Designing a minibinder against bacterial adenine phosphoribosyltransferase

The binder covers a mixed surface of bacterial adenine phosphoribosyltransferase, where hydrophobic side chains on strands lie beside loops that offer charges and exposed backbone. The binder itself is a 63-residue protein with four helices. All structures here are computed predictions, and every outcome is judged from the modelled interface rather than measured.

Target sequence: MANHAKLPIPSVDGLSRMLRDVQDFPKPGIVFKDITPLLADPAALSLAVEFLTQPFRDKHVDLVVGAESRGFIFGTAVARNLSAGFVPIRKPGKLPYRTKKVEYALEYGADAVEIHEDAIGPGDRVLMIDDLLATGGTMAACCELVRTLGGEIVGVAFLIELVFLNGRKKFHGMPIHSVIRIGDGKEPVTTDF

Starting binder: MSKEQMLRIVKKYGFLLGFSEEIMEEMIERIEEGKIDSKKFLSLIELAQNNASDERIMKIVRQ

Computed backbone of the complex, before any changes:
Amino acid sequence: MANHAKLPIPSVDGLSRMLRDVQDFPKPGIVFKDITPLLADPAALSLAVEFLTQPFRDKHVDLVVGAESRGFIFGTAVARNLSAGFVPIRKPGKLPYRTKKVEYALEYGADAVEIHEDAIGPGDRVLMIDDLLATGGTMAACCELVRTLGGEIVGVAFLIELVFLNGRKKFHGMPIHSVIRIGDGKEPVTTDF
Amino acid sequence: MSKEQMLRIVKKYGFLLGFSEEIMEEMIERIEEGKIDSKKFLSLIELAQNNASDERIMKIVRQ
């Protein structure tokens, strides 16, 4: 606990403020957002995991799926909190043994992801987790893989959503949850978008 | 998506999106020159989000 002062009430706003604004880097006039202070602070990390976990505690989640890179960070923590298993999705050729693959088109080429063919059984209840929702293409491909194996996606959740990129549209018809929504609401113009 | 919006997004969220410093600098220059439109910009974001190599991303930025 803090020395003798009460800690601030935990909130989405408090968590959002742990995104560091780094001024004049790499060049003067640039101010960018940095997530690493949130990850390094034990209270902020615990709160982020709790906000991702809480909506799904009563959903009987069997497995949490996260795509490689940053989906492993929060996906494993949420799986532990839900007493669920964790299943990684990786780029082709990175998982040993037998896999299923989905290719998806991009304006400039194609990309793909793979999952172990035995990772998810028909009817398994699956929560999809990543740290950031931007354009949403990778997570949409991950959802396709899970469905191909017969999994039932009970939700898709992100720590941070960049609302102005409209990635949420790729998940129409699925429960979707974002803890920190940047650019949310009908704000006219904001320097923080 | 306007040029100004694309610049703001790269400047504020470029590292969060997965762009390296070198990629961000080149993107800013090319956006200012009017050589990156909305479709190309969103494609670059998709590539960064799926961990495309800096070499692949830079090639597209410079096209």

Each mutant is built on the current lead, initially the starting binder, and compared with it. Changes are always in the binder, and target residues are identified as such.

Q: Can Glu25→Tyr with Lys39→His be regarded as beneficial for binding?

A: No, the pair is predicted to be detrimental. In helix 2, Tyr25 rests against the target's Lys27 as glutamate did, but without a complementary charge. In helix 3, His39 replaces a salt bridge to the target's Glu107 with a hydrogen bond and packing. Binder Glu46 also loses its hydrogen bond to the target's Thr135, so the cause is hard to isolate.

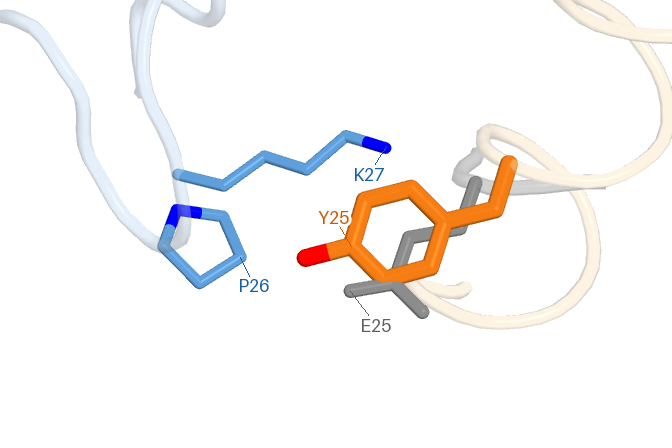
Glu25→Tyr beside target Pro26 and Lys27, with the old side chain gray, the new one orange and target residues blue. Each close-up shows one of several predicted models, with close polar atoms joined by dashes; a bond that most other predictions lack is treated as absent in the text.

Q: Is the mutant with Phe15→Ala and Glu46→Asp going to bind worse?

A: No, it is expected to bind about equally, and the lead stays. Ala15 in helix 1 loses the target's Phe25 but still touches its Phe32. The shorter Asp46 in helix 3 loses the target's Gly137 while keeping the hydrogen bond to its Thr135. New contacts, including a salt bridge from binder Glu25 to target Lys27, may compensate.

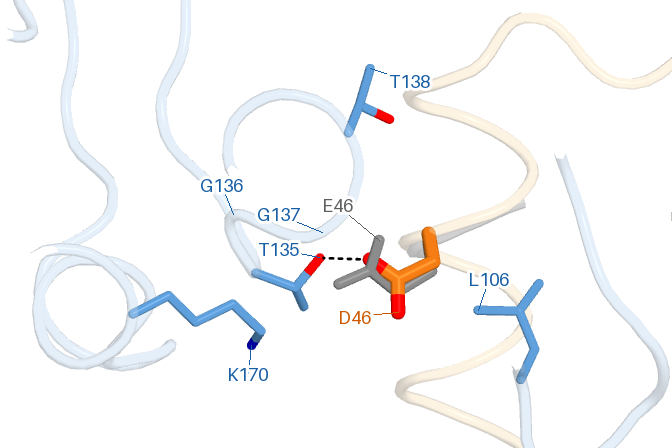
Glu46→Asp with target Leu106, Thr135 and Gly137.

Q: Do Lys39→Arg and Leu47→Asn give tighter binding than the current lead?

A: No, modelled binding is less tight. Arg39 preserves the salt bridge to the target's Glu107, whereas Asn47 in helix 3 only grazes the target's Leu106, against which leucine was seated. Replacing that hydrophobic contact with a polar amide is the likelier cost.

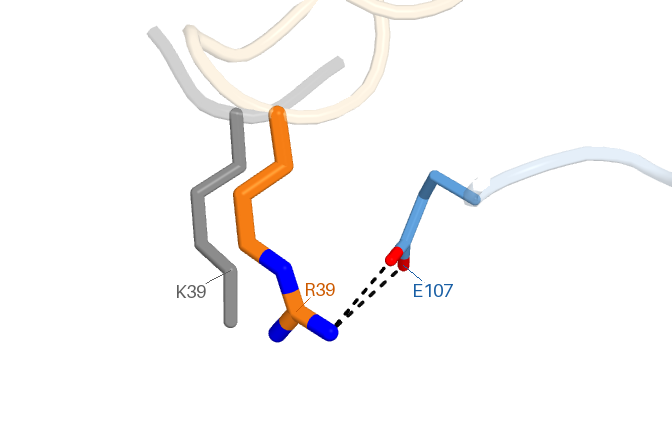
Lys39→Arg beside target Glu107.

Q: Will the target be held less tightly after Lys39→Asp and Glu46→Asp?

A: No, about as tightly in the prediction, so the lead is unchanged. Asp39 puts a negative charge beside the target's Glu107, while Asp46 retains hydrogen bonds to the target's Thr135 and Gly137 backbone. Tolerance of this charge reversal suggests that the original salt bridge is dispensable, although new hydrogen bonds elsewhere could mask a penalty.

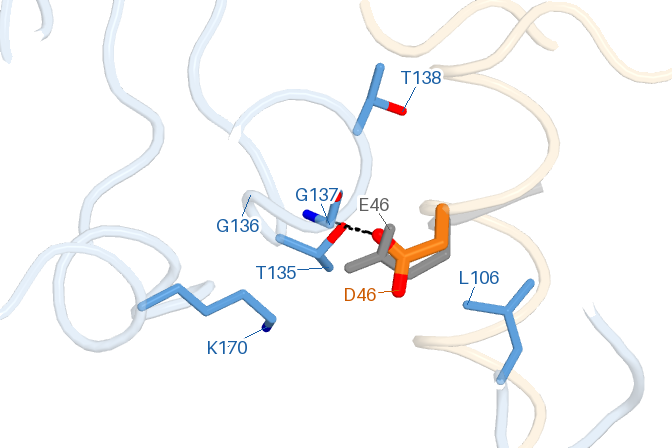
Glu46→Asp near target Leu106 and the stretch from Thr135 to Thr138.

Q: Gln5→Tyr plus Tyr13→Arg: good idea or bad idea?

A: Bad idea, going by the predicted drop in binding. Both sit in helix 1. Tyr5 gains a hydrogen bond to the target's Asp184, where glutamine had no steady partner. Tyr13 lay against the target's Lys33, Leu162, Phe164 and Ile182. Arginine keeps the last two and bonds to the target's Gly183 backbone, but brings positive charge near that lysine. Repulsion and lost packing plausibly outweigh the gains.

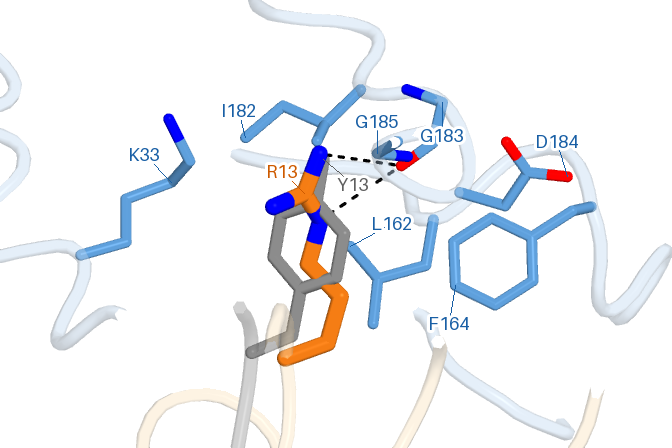
Tyr13→Arg among target Lys33, Leu162, Phe164 and Ile182.

Q: Are Lys39→Ala and Asn51→Glu beneficial for engaging the target?

A: Yes, they are computed to be beneficial, and this mutant becomes the current lead. Asn51, in a binder loop, scarcely reached the target, but glutamate hydrogen-bonds to both the side chain and backbone of its Ser69. Ala39 touches the target's Glu107 without a salt bridge, and binder Ser43 gains hydrogen bonds to the backbone there. A longer reach and a carboxylate that readily accepts hydrogen bonds may explain the gain, though the two changes are not tested separately.

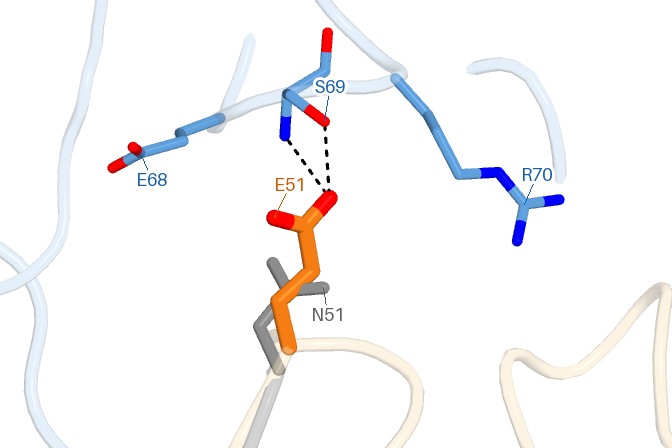
Asn51→Glu beside target Glu68, Ser69 and Arg70.

Q: Is binding going to be worse with Ser43→Phe and Ile60→Val?

A: Yes, it is predicted to be worse. Phe43 in helix 3 lies against the target's Leu106, Tyr108 and Gly109, but cannot make serine's hydrogen bonds to the backbone of target Glu107 and Tyr108. In helix 4, the smaller Val60 loses touch with that same tyrosine. Either loss could matter.

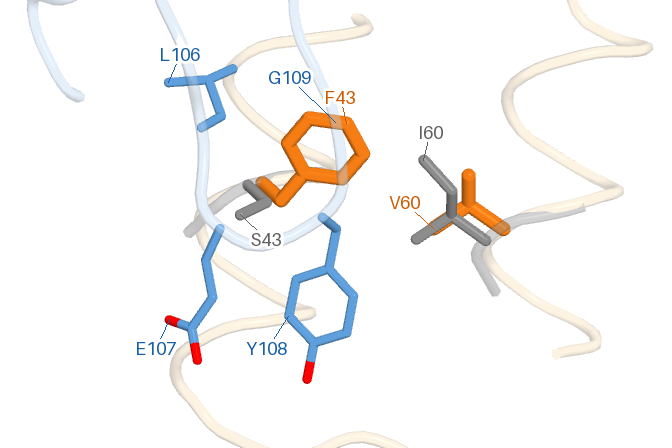
Ser43→Phe and Ile60→Val around target Leu106 through Gly109.

Q: Does the mutant with Ile9→Ala and Leu47→Phe bind more tightly than the current lead?

A: No, less tightly, according to the model. Ala9 in helix 1 still meets the target's Phe164, though with less surface to offer. Phe47 extends beyond the target's Leu106 to its Tyr108 and Gly109, while binder Ser43 loses its hold on that tyrosine. The larger ring may be disturbing its neighbour's fit.

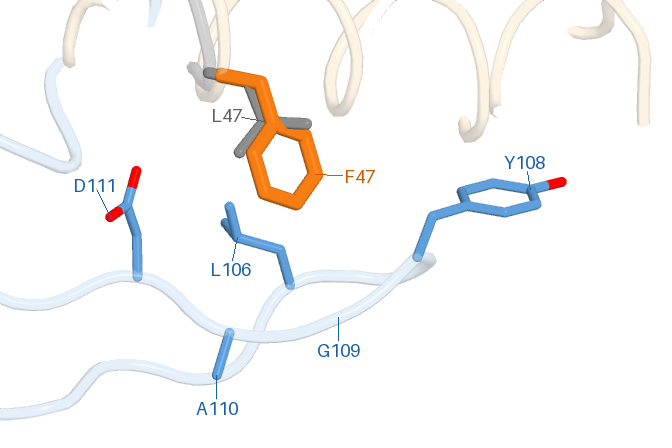
Leu47→Phe with target Leu106, Tyr108 and Gly109.

Q: Will Phe15→Ile and Glu25→Tyr loosen the hold on the target?

A: No, the computed hold is about equal, and neither change is kept. Ile15 contacts the target's Phe32 as phenylalanine did, and Tyr25 stays against the target's Lys27. Together with the earlier alanine, this suggests that position 15 needs no aromatic ring.

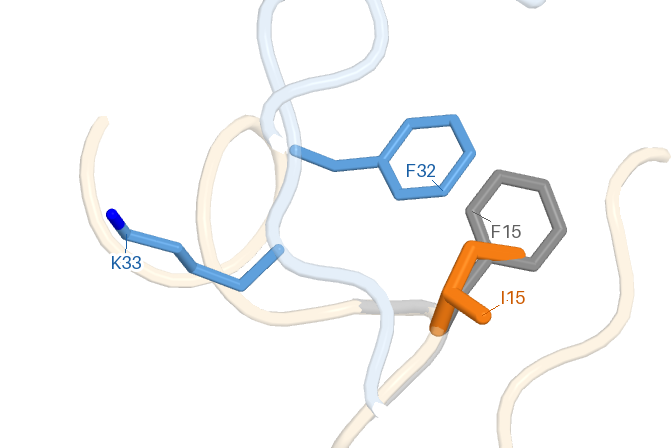
Phe15→Ile beside target Phe32 and Lys33.

Q: How about Gln5→Arg with Glu21→Leu: good idea or bad?

A: Good idea, as predicted affinity rises, and both changes enter the current lead. Arg5 forms a salt bridge with the target's Asp184, which glutamate left unengaged. Leu21 in helix 2 meets the target's Pro26 as glutamate did, but is a more natural partner for a nonpolar ring. Either change, or both, could be responsible.

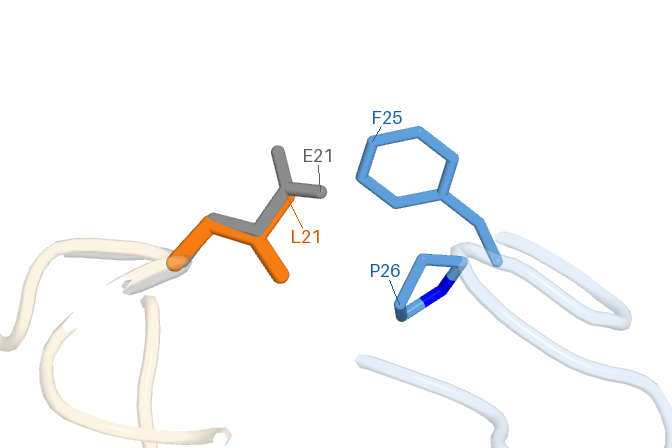
Glu21→Leu beside target Phe25 and Pro26.

Q: Can Leu17→Ile with Glu51→Tyr be counted as beneficial?

A: No, the prediction is strongly detrimental. Ile17 in helix 1 maintains contact with the target's Leu162. Tyr51 gives up the hydrogen bonds to the target's Ser69, settling against its Glu68 and Arg70 and bonding to the latter's backbone. These new contacts appear to be a poor substitute. Binder Lys12 also parts from the target's Lys33.

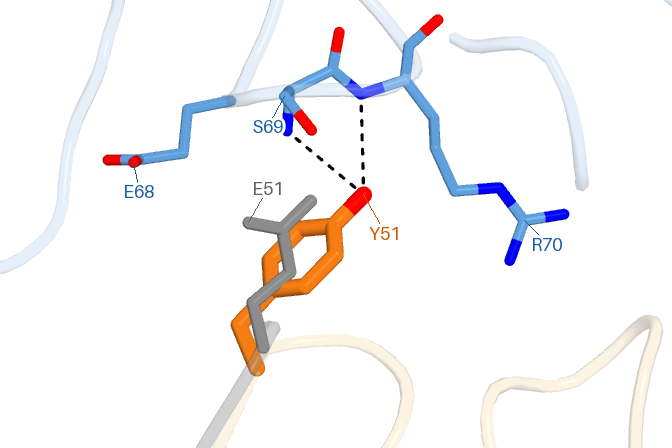
Glu51→Tyr with target Glu68, Ser69 and Arg70.

Q: Is the mutant carrying Leu21→Ile and Glu51→Leu going to bind worse?

A: Yes, it is expected to bind far worse. Ile21 remains on the target's Pro26. Leu51 touches the target's Glu68, but its side chain cannot hydrogen-bond, and contact with target Ser69 disappears. Binder Lys12 again loses the target's Lys33, hinting that effects spread beyond the loop.

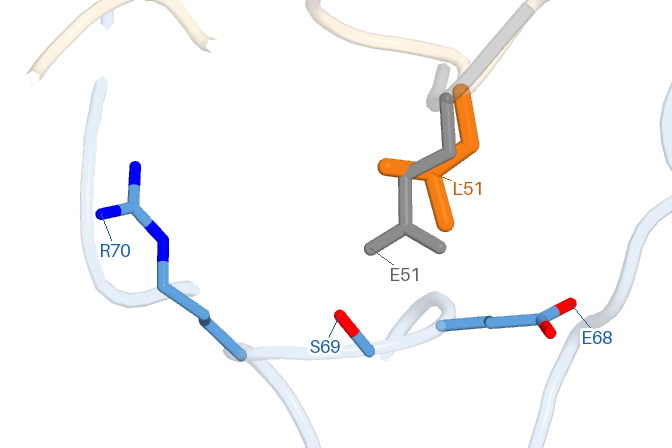
Glu51→Leu with target Glu68, Ser69 and Arg70.

Q: With Lys11→Arg and Ser43→Asp, is binding tighter than in the current lead?

A: No, it is modelled as less tight. Arg11 in helix 1 only brushes the target's Ile30, on which lysine rested. Asp43 preserves serine's hydrogen bonds to the target backbone, but sits against the target's acidic Glu107. An unwelcome negative charge there is one possible explanation.

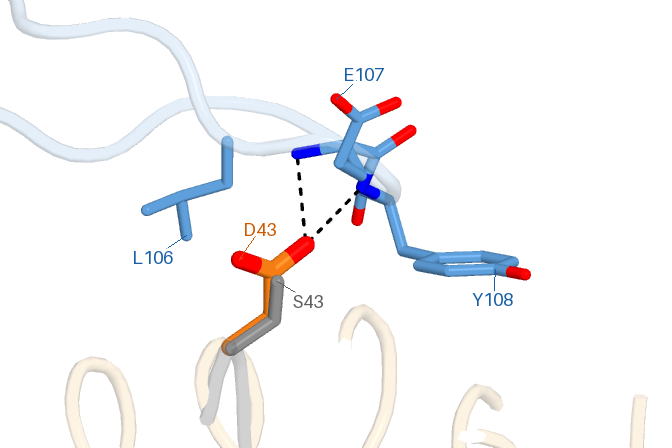
Ser43→Asp beside target Leu106, Glu107 and Tyr108.

Q: Will the target be bound less tightly after Ala39→Leu and Asn50→Met?

A: Yes, less tightly in the computed complex. Leu39 touches the target's Glu107 just as alanine did. Met50 in helix 3 keeps a backbone hydrogen bond to the target's Lys91, but loses asparagine's bonds to target Tyr104, Asp111 and the Ala112 backbone. Nonpolar packing probably cannot replace that network, and binder Ser43 loses its hydrogen bonds too.

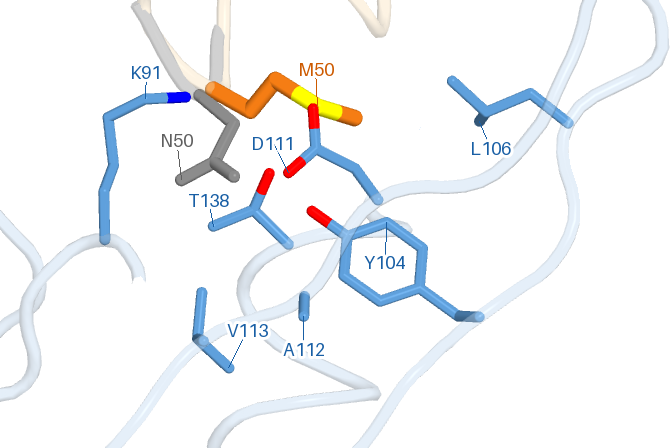
Asn50→Met among target Lys91, Tyr104, Asp111 and Ala112.

Q: Leu16→Val and Ile45→Val: a good or a bad idea for binding?

A: A bad one by the prediction, with binding falling sharply. Val16 in helix 1 keeps the target's Leu132 and a backbone hydrogen bond to its Arg70, but exchanges contact with its Ile160 for its Lys33. Val45 in helix 3 retains the target's Thr135 and loses its Leu165. Each side chain is one carbon smaller, which probably leaves the hydrophobic surface underfilled.

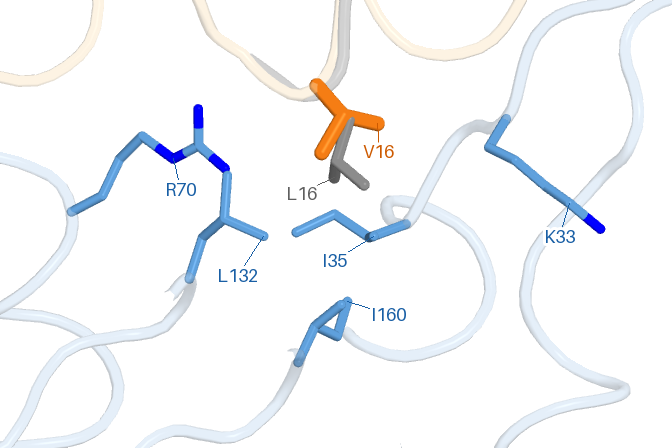
Leu16→Val among target Lys33, Arg70, Leu132 and Ile160.

Q: Is Lys11→Arg with Glu51→Gly beneficial for engaging the target?

A: No, it is predicted to be highly detrimental. This time Arg11 stays on the target's Ile30 and adds contacts with its Gly29 and Val31. Gly51 has no side chain and no lasting contact, and binder Lys12 once more loses target Lys33. Tyrosine, leucine and glycine at position 51 all accompany large losses, which points to glutamate's bonds with target Ser69, though each comes with a second change.

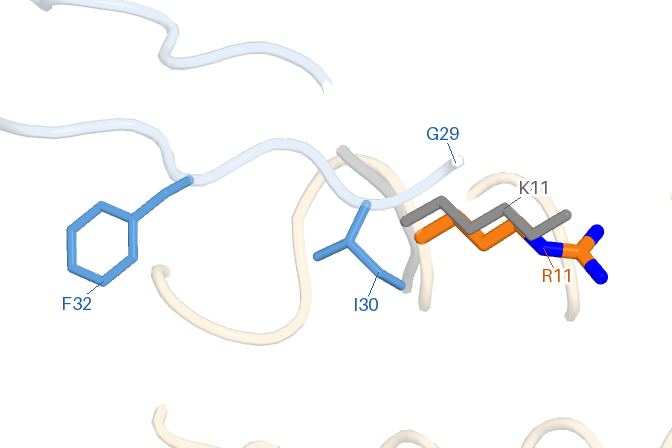
Lys11→Arg near target Gly29, Ile30 and Phe32.

Q: Are Leu42→Gln and Ile60→Met going to make binding worse?

A: Yes, modelled binding is worse. Gln42 in helix 3 settles against the target's Thr135, which leucine hardly reached, and Met60 keeps isoleucine's contact with the target's Tyr108. The contacts do not explain this result.

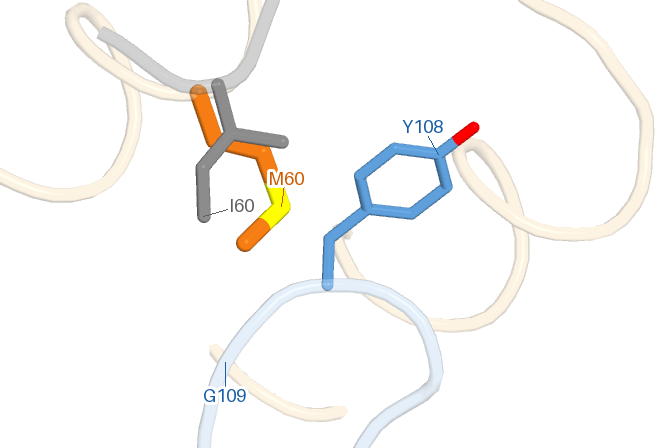
Ile60→Met beside target Tyr108 and Gly109.

The best design overall carries Gln5→Arg, Glu21→Leu, Lys39→Ala and Asn51→Glu. It is predicted to bind far better than the start, and its interface is modelled with confidence.

Final binder: MSKERMLRIVKKYGFLLGFSLEIMEEMIERIEEGKIDSAKFLSLIELAQNEASDERIMKIVRQ

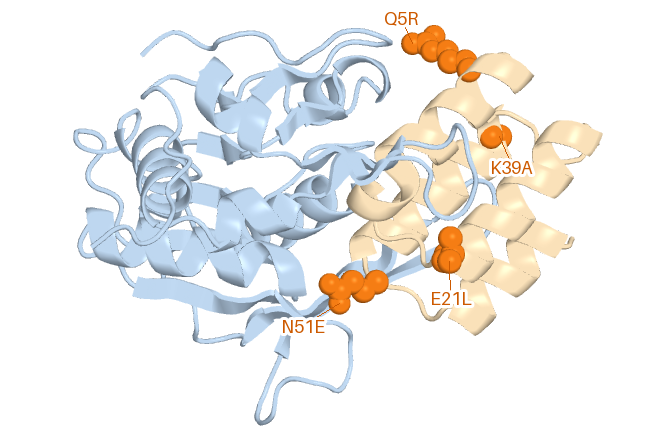
The whole final complex, with the target pale blue, the binder pale orange and side chains that differ from the start as orange spheres.

The predictions favor a binder that combines well-filled hydrophobic contacts with precisely placed polar groups. The clearest preference is for glutamate at position 51, bonding to the target's Ser69. Also favored are a small, neutral serine at 43 against the backbone of target Glu107 and Tyr108, and asparagine at 50 beside target Tyr104 and Asp111.

For packing, the models favor Tyr13, Leu16 and Ile45 over the target's patch around Ile160, Leu162, Phe164 and Leu165, with Leu47 on target Leu106 and Ile60 on target Tyr108. Arginine at 5 facing target Asp184 and leucine at 21 on target Pro26 are favored as a pair. Binder positions 15 and 39 look more forgiving, and 46 accepts either acidic residue.

Because every mutant holds two changes, these preferences remain inferences. They argue against replacing the binder's Glu51, shortening its side chains at 16 and 45 together, trading its hydrogen bonds for nonpolar bulk, or introducing a charge at 13 or 43 that matches the target's charge nearby.